User: How can a binder grip a site where exposed hydrophobic side chains lie among both acidic and basic loops? My target is a DUF4406 domain-containing protein from Bacillota, and the binder is a nanobody.

Target: MKKLFISQPMRGLKDEEILKAREEIRIKAEKEIGESVELIDSFIEDYPGEINKSIPVWYLGKSIQFLSQADVAYFGGDWRNARGCNIEHEIAVQYGINRLED

Starting nanobody: QVQLQESGGGLVQPGGSLRLSCAASGFTSDPLWMSWVRQAPGEGREWVSTIFHRSGRTYYADSVKGRFTIARDNVKNTLYLLMDSLKSDDTAVYYCARLEVPDDDEPYWGQGTQVTVSS

Backbone model:
Amino acid sequence: MKKLFISQPMRGLKDEEILKAREEIRIKAEKEIGESVELIDSFIEDYPGEINKSIPVWYLGKSIQFLSQADVAYFGGDWRNARGCNIEHEIAVQYGINRLED
Amino acid sequence: QVQLQESGGGLVQPGGSLRLSCAASGFTSDPLWMSWVRQAPGEGREWVSTIFHRSGRTYYADSVKGRFTIARDNVKNTLYLLMDSLKSDDTAVYYCARLEVPDDDEPYWGQGTQVTVSS
């Protein structure tokens, strides 16, 4: 079963809305791929236990570890306007990870 | 427009208790986490405790474990720090912090509330 990494903007969204968007993306991805996919559970509930110089970079690093497991990365929503999504997308391009894009 | 406002600080004797509050207003999304961070005079900031919004999972610095409890009231959009068995080393300004988009934002910070533990 192919593993799907989802990259989507979260700004302004409640957890319920994020989960709905993930399910919609799964359905679209399965249609495009033609088979069932397993979502990578990329919700990060880690805290470094100290104040880091750049908290966003720390979390991006954790997200990249999940991206490394993907057969396909789906870039959803208004991802082109989210810095973290754009960086993840560039990594997928440069390292040859298969992409689907809204 | 978004605001975090801490309250509940004060002067307390060693062994005493306080409850800090942090009221959040103007936020339309859920945080990934909210945290308490403290800063003693002449020191750097020290992480105290974090609660994750989705799971409710909590974490504590070793220096406060067993004495402090982080809690929240999602209806009132308020974070709490229940501090028991206070020591002079707990004297600091206590800040609440809120992170919404982990890889895109810096945390939002409140203005702080002073806690002084002295006999």

Advisor: It has to cover the nonpolar surface while supplying partners for the polar groups it takes out of water. Every structure here, and every gain, loss or lack of change, is a computed estimate rather than a measurement. Numbering runs sequentially along each chain, without an antibody scheme. Each design is compared with its parent, the best design up to that point.

User: What does aspartate 104 to tryptophan do in CDR3?

Advisor: It is predicted to be deleterious. Asp104 forms salt bridges with the target's Arg11 and Arg83. Tryptophan lies against both and against Ala82, but offers no negative charge, which probably explains the loss.

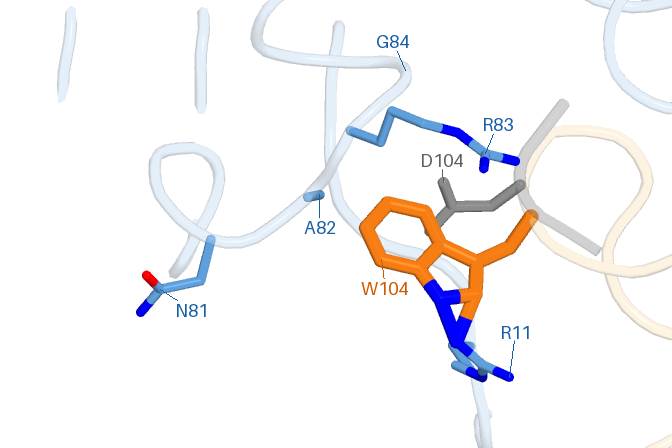
Aspartate 104 to tryptophan near Arg11 and Arg83, with the old side chain gray, the new one orange and target residues blue. Only one of the repeated predictions is pictured each time, with dashes for its possible hydrogen bonds; the text goes by what most predictions agree on, which may be fewer bonds.

User: And arginine 57 to lysine, in CDR2?

Advisor: The prediction is neutral, so the parent stays. Either side chain only grazes the target's Glu45, and the positive charge is conserved.

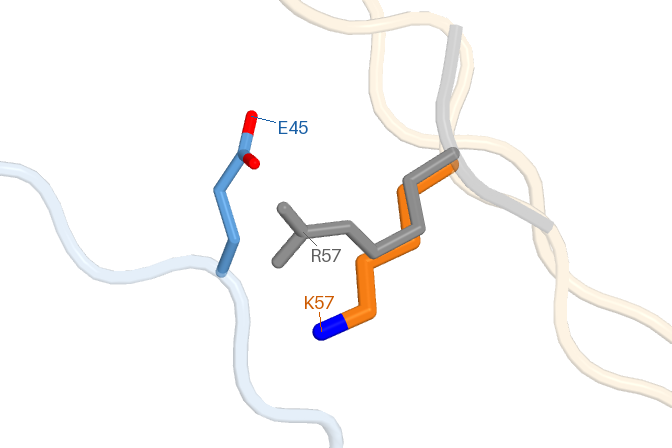
Arginine 57 to lysine beside target Glu45.

User: What about combining serine 35 to tyrosine, arginine 54 to serine and aspartate 104 to tryptophan, one in each CDR?

Advisor: That design is predicted to be strongly deleterious. In the parent, these residues respectively brush the target's Tyr47, rest on Phe43 and pair with Arg11 and Arg83. The mutant cannot be placed reliably on the target, so its contacts are unknown. Trp104 is unfavorable alone, but its share here is unclear.

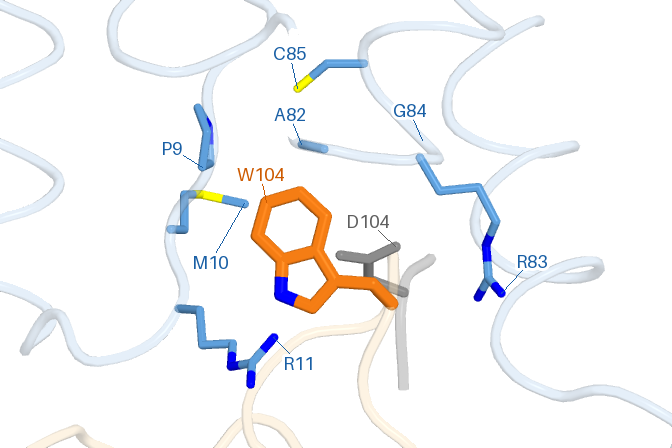
Aspartate 104 to tryptophan among target Met10, Arg11 and Arg83.

User: How does aspartate 103 to methionine fare in CDR3?

Advisor: This mutation is predicted to be beneficial, and the design becomes the parent. Asp103 sits against the target's Tyr59 and Leu60, near the like charge of Glu88. Methionine keeps that packing and extends it to Gly84 and Glu88. Relief of repulsion and broader contact plausibly outweigh the loss of the salt bridge between binder Asp104 and target Arg83.

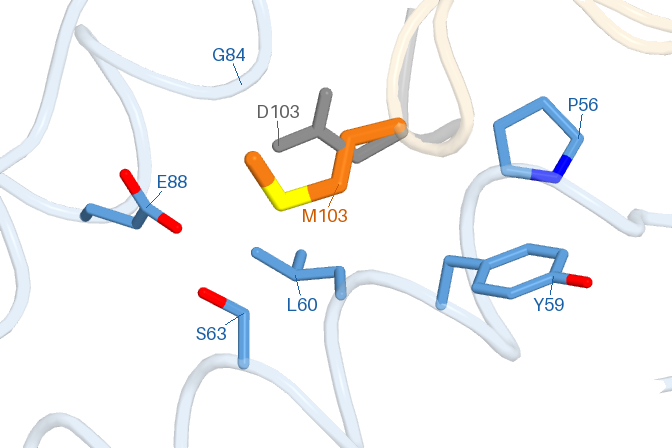
Aspartate 103 to methionine with target Tyr59, Leu60, Gly84 and Glu88.

User: What happens with threonine 28 to histidine and serine 29 to leucine in CDR1, plus arginine 54 to leucine in CDR2?

Advisor: Together they are predicted to be strongly deleterious. His28 loses threonine's faint contact with target residues Gly12 to Lys14. Leu29 touches the target's Arg11 and Gly12 but lacks the hydroxyl that bonds serine to the Gly12 backbone. Position 54 moves from target Phe43 to Asp15, an unlikely partner for leucine. Any of these could contribute.

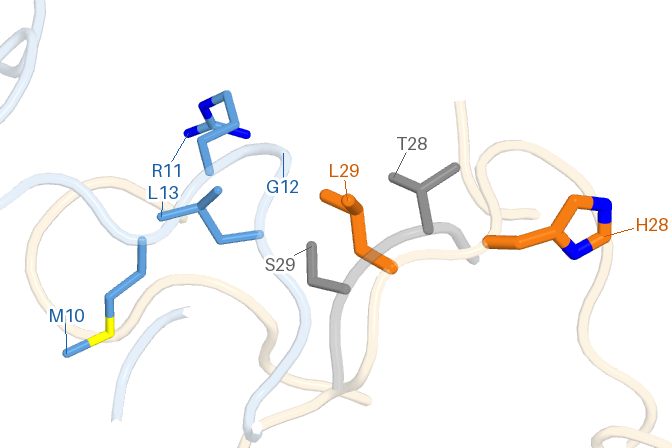
Serine 29 to leucine and threonine 28 to histidine by target Arg11, Gly12 and Leu13.

User: And valine 101 to aspartate, in CDR3?

Advisor: It is predicted to be neutral, leaving the parent unchanged. Valine rests on the target's Met10 and Arg11, and aspartate keeps those contacts while hydrogen bonding to both backbones. The cost of stripping water from a carboxylate may cancel the new bonds.

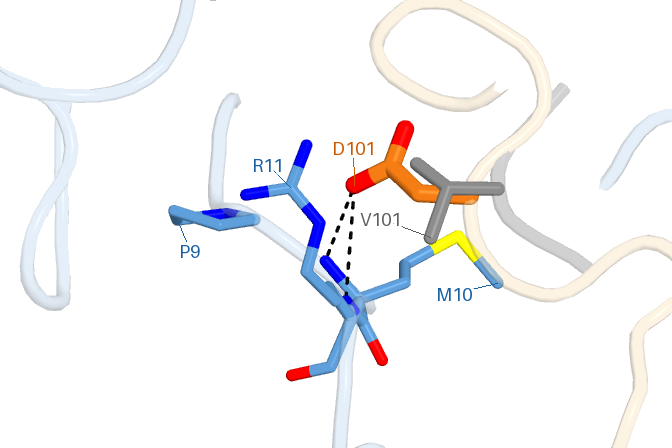
Valine 101 to aspartate beside target Pro9, Met10 and Arg11.

User: What is the effect of tryptophan 33 to phenylalanine in CDR1?

Advisor: A neutral effect is predicted, and Trp33 stays. Both rings contact the target's Tyr47. Phenylalanine cannot make tryptophan's hydrogen bond to target Tyr59 but packs against it instead, so either aromatic seems to serve.

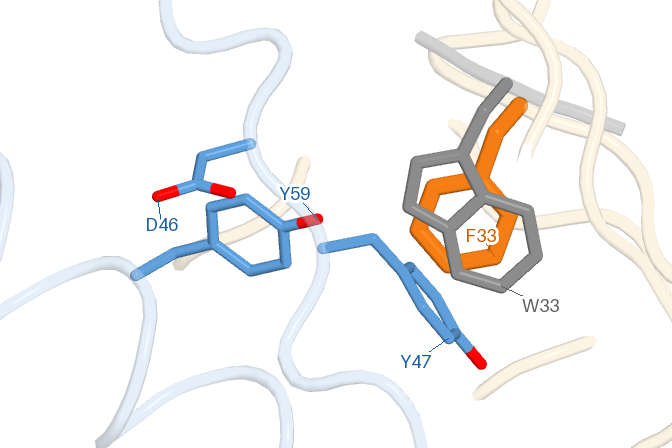
Tryptophan 33 to phenylalanine with target Tyr47 and Tyr59.

User: Suppose a design has serine 29 to phenylalanine, phenylalanine 52 to tyrosine and aspartate 105 to glutamate, spanning the three CDRs?

Advisor: The prediction is strongly deleterious. The parent's Ser29 bonds to the target's Gly12 backbone, Phe52 lies along target Glu45 to Tyr47, and Asp105 pairs with target Arg11. No dependable bound arrangement emerges for the mutant, so contacts cannot show which mutation is responsible.

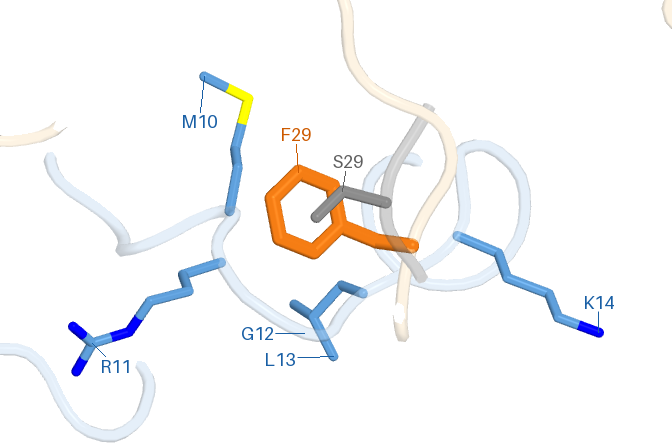
Serine 29 to phenylalanine near target Gly12, Leu13 and Lys14.

User: What about aspartate 105 to tryptophan?

Advisor: This CDR3 mutation is predicted to be deleterious. A salt bridge with the target's Arg11 gives way to simple packing, and CDR1 loses two hydrogen bonds to the target backbone. As at position 104, a large ring seems a poor substitute for a carboxylate facing arginine.

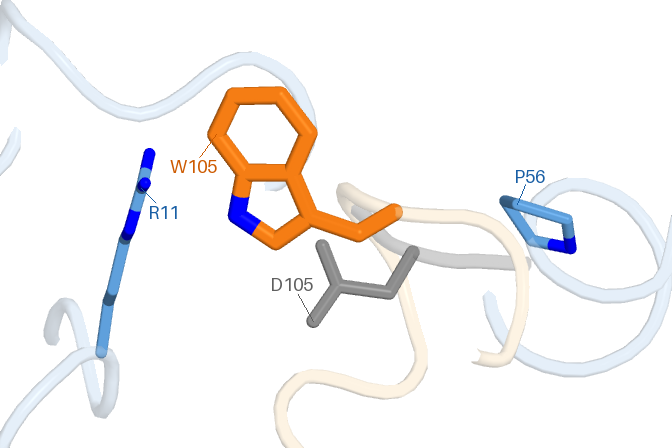
Aspartate 105 to tryptophan with target Arg11 and Pro56.

User: And valine 101 to glycine?

Advisor: It is predicted to be deleterious. With no side chain, this position loses steady contact with the target's Met10 and Arg11, and CDR3 may become more flexible. Since valine and aspartate fare alike, occupying this spot appears to matter more than being hydrophobic.

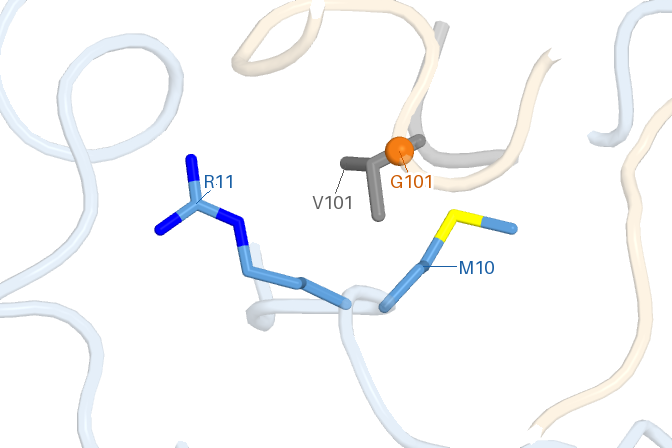
Valine 101 to glycine beside target Met10 and Arg11.

User: How about aspartate 30 to serine in CDR1, with valine 101 to tyrosine and proline 107 to phenylalanine in CDR3?

Advisor: The combination is predicted to be strongly deleterious. Ser30 keeps the hydrogen bonds to the target's Leu13 and Asp15 backbones but loses the Lys14 salt bridge. Tyr101 retains target Met10 and gives up Arg11, while Phe107 meets target Ile55 as proline does. Lost charge pairing and a reshaped CDR3 are both possible causes.

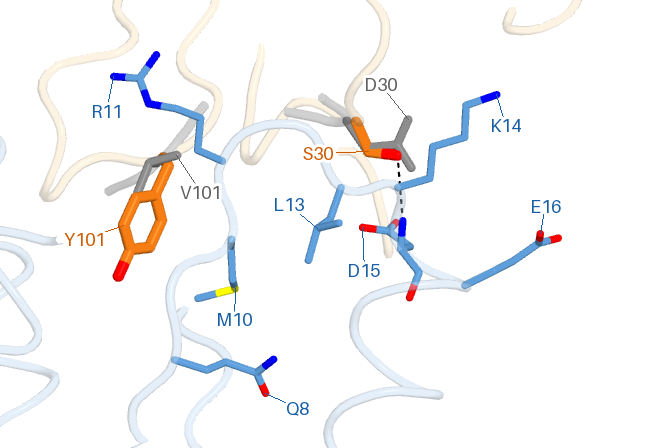
Aspartate 30 to serine and valine 101 to tyrosine with target Met10, Arg11, Lys14 and Asp15.

User: What follows from aspartate 30 to phenylalanine, serine 55 to phenylalanine and aspartate 105 to glutamate?

Advisor: A strongly deleterious effect is predicted. Phe30 still touches the target's Lys14, but the salt bridge and nearby hydrogen bonds disappear. In CDR2, Phe55 loses serine's hydrogen bond to target Glu45. Glu105 preserves the salt bridge to target Arg11, so suspicion falls on the phenylalanines, though neither is tested alone.

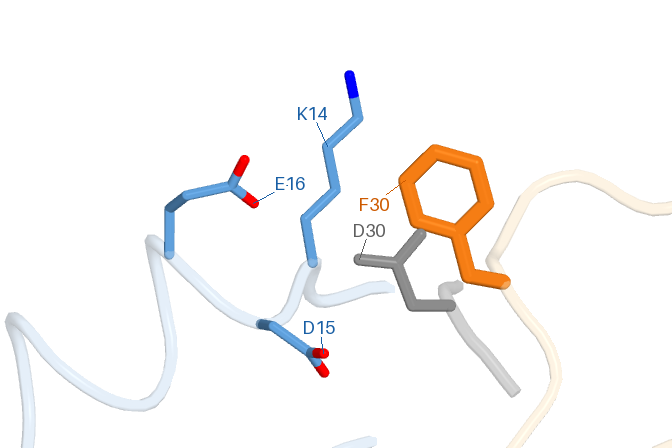
Aspartate 30 to phenylalanine near target Lys14, Asp15 and Glu16.

User: And aspartate 30 to glycine by itself?

Advisor: That is predicted to be deleterious. Asp30 pairs with the target's Lys14 and bonds to the backbone on either side, whereas glycine holds no lasting contact. Those interactions apparently repay the cost of sitting near the target's acidic Asp15 and Glu16.

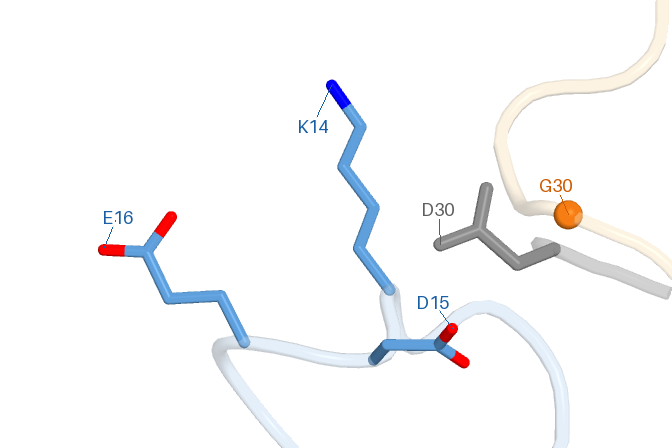
Aspartate 30 to glycine near target Lys14, Asp15 and Glu16.

User: What does serine 35 to histidine do in CDR1?

Advisor: It is predicted to be neutral and is not carried forward. Serine scarcely reaches the target's Tyr47, while histidine packs against it. There seems to be room for a ring, but the extra contact brings no evident advantage.

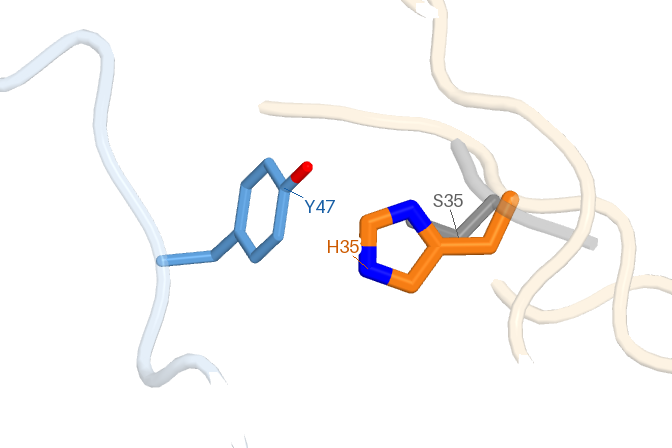
Serine 35 to histidine beside target Tyr47.

User: What about serine 55 to threonine, methionine 103 to aspartate and aspartate 104 to glycine?

Advisor: This design is predicted to be deleterious. Thr55 keeps the hydrogen bond to the target's Glu45. Asp103 leaves methionine's patch around target Tyr59 and Leu60 to form a salt bridge with Arg83. Gly104 loses the hydrogen bonds to target Arg83 and Gly84. The new pairing may not cover those losses, but the mutations' effects cannot be separated.

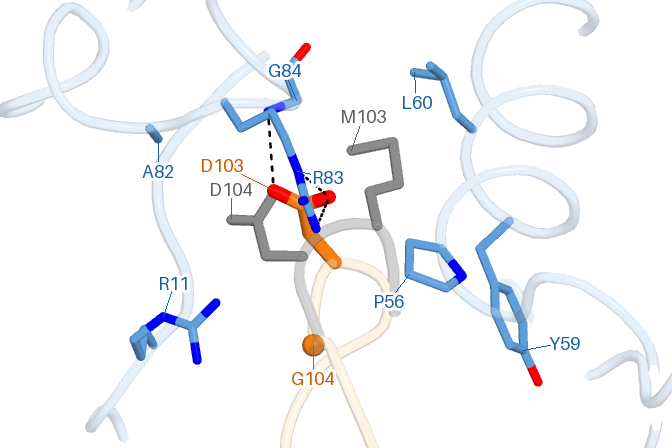
Methionine 103 to aspartate and aspartate 104 to glycine among target Tyr59, Leu60, Arg83 and Gly84.

User: And aspartate 104 to glutamine?

Advisor: The predicted effect is deleterious. Gln104 keeps its backbone hydrogen bond to the target's Arg83 but loses aspartate's bond to the Gly84 backbone. Together with the tryptophan result, this suggests that a short, acidic side chain suits the region.

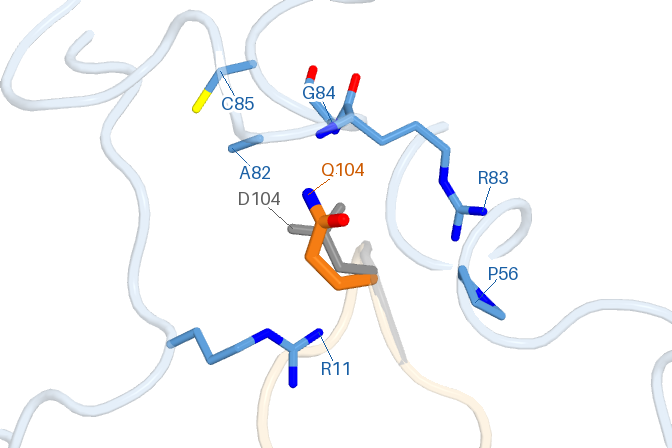
Aspartate 104 to glutamine with target Arg11, Arg83 and Gly84.

User: How does leucine 32 to tyrosine in CDR1 fare alongside valine 101 to aspartate and methionine 103 to aspartate?

Advisor: The set is predicted to be beneficial, and all three mutations enter the parent. Tyr32 keeps leucine's contact with the target's Tyr59, adds Met10 and hydrogen bonds to the Ile44 backbone. Asp101 bonds to the backbones of target Met10 and Arg11, where valine only packs. Asp103 trades methionine's packing for a salt bridge with target Arg83 and a bond to Gly84.

In the starting design, Asp103 instead sits near target Glu88, so its value may depend on how the loop settles. Tyr32 is the only residue not seen before, but it is never tested alone, and the credit belongs to the combination.

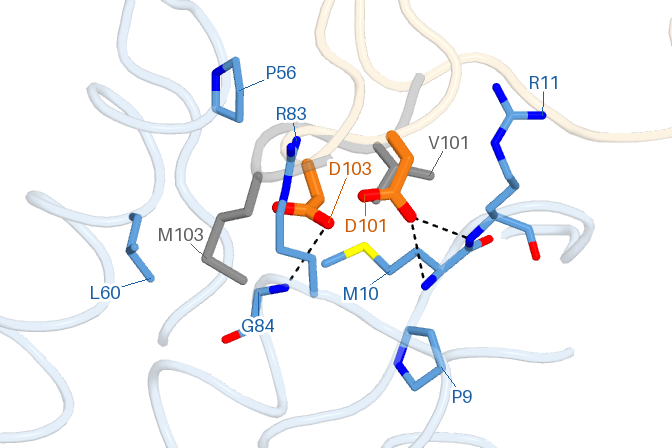
Methionine 103 to aspartate and valine 101 to aspartate with target Met10, Arg11, Arg83 and Gly84.

User: What about tyrosine 59 to methionine, in the binder's own CDR2?

Advisor: It is predicted to be beneficial and is kept. The binder's Tyr59 bonds to the target's Glu45 backbone and lies against Asp46 and Tyr47, while methionine touches only Asp46. Those local contacts do not explain the gain. Elsewhere, binder Tyr32, Leu99 and Pro102 gain packing on target Ile44, Tyr59 and Met10 respectively, so the flexible side chain may let the interface seat better.

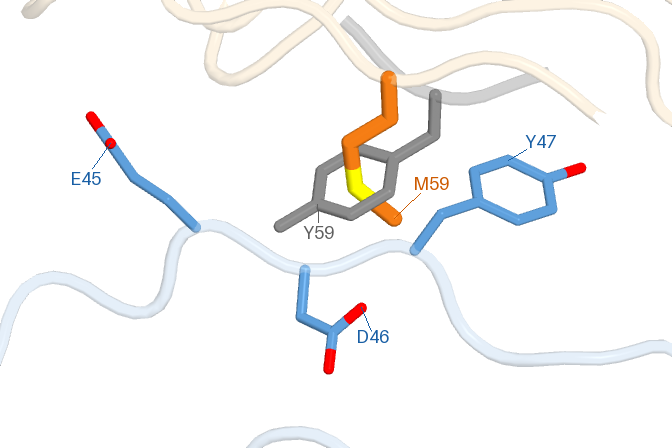
Binder tyrosine 59 to methionine beside target Glu45, Asp46 and Tyr47.

User: Which design is best overall?

Advisor: That last one, which is predicted to be far better than the start. Its net mutations are leucine 32 to tyrosine, tyrosine 59 to methionine and valine 101 to aspartate, and its interface is modelled with confidence.

Final nanobody: QVQLQESGGGLVQPGGSLRLSCAASGFTSDPYWMSWVRQAPGEGREWVSTIFHRSGRTMYADSVKGRFTIARDNVKNTLYLLMDSLKSDDTAVYYCARLEDPDDDEPYWGQGTQVTVSS

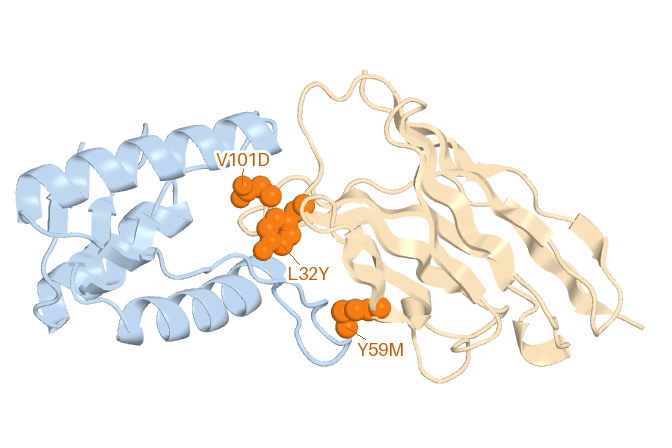
The whole final complex, with the target pale blue, the binder pale orange and side chains that differ from the start as orange spheres.

User: So what does this target want from a binder?

Advisor: The predictions favor an acidic CDR3 facing the target's Arg11 and Arg83. In the final model, Asp103 and Asp105 pair with Arg83, Asp104 pairs with Arg11, and Asp101 bonds to the Arg11 backbone. Position 103 depends on context, with methionine preferred when it faces target Leu60 and Glu88.

They also favor aromatic and aliphatic cover for the target's Met10, Tyr47, Ile55 and Tyr59, supplied by binder Tyr32, Trp33, framework Trp47, Leu99 and Pro102, with phenylalanine tolerated at 33. Binder Phe52 and a flexible Met59 rest on target Asp46. Small polar residues serve the loops, with Ser29 and Asp30 along target Gly12 to Asp15, and Ser55 at target Glu45.

The predictions argue against glycine at binder positions 30 and 101, and against uncharged replacements at 104 or tryptophan at 105. Bulky hydrophobic residues at 29, 30 and 55 also look best avoided, although that evidence comes only from combined mutations.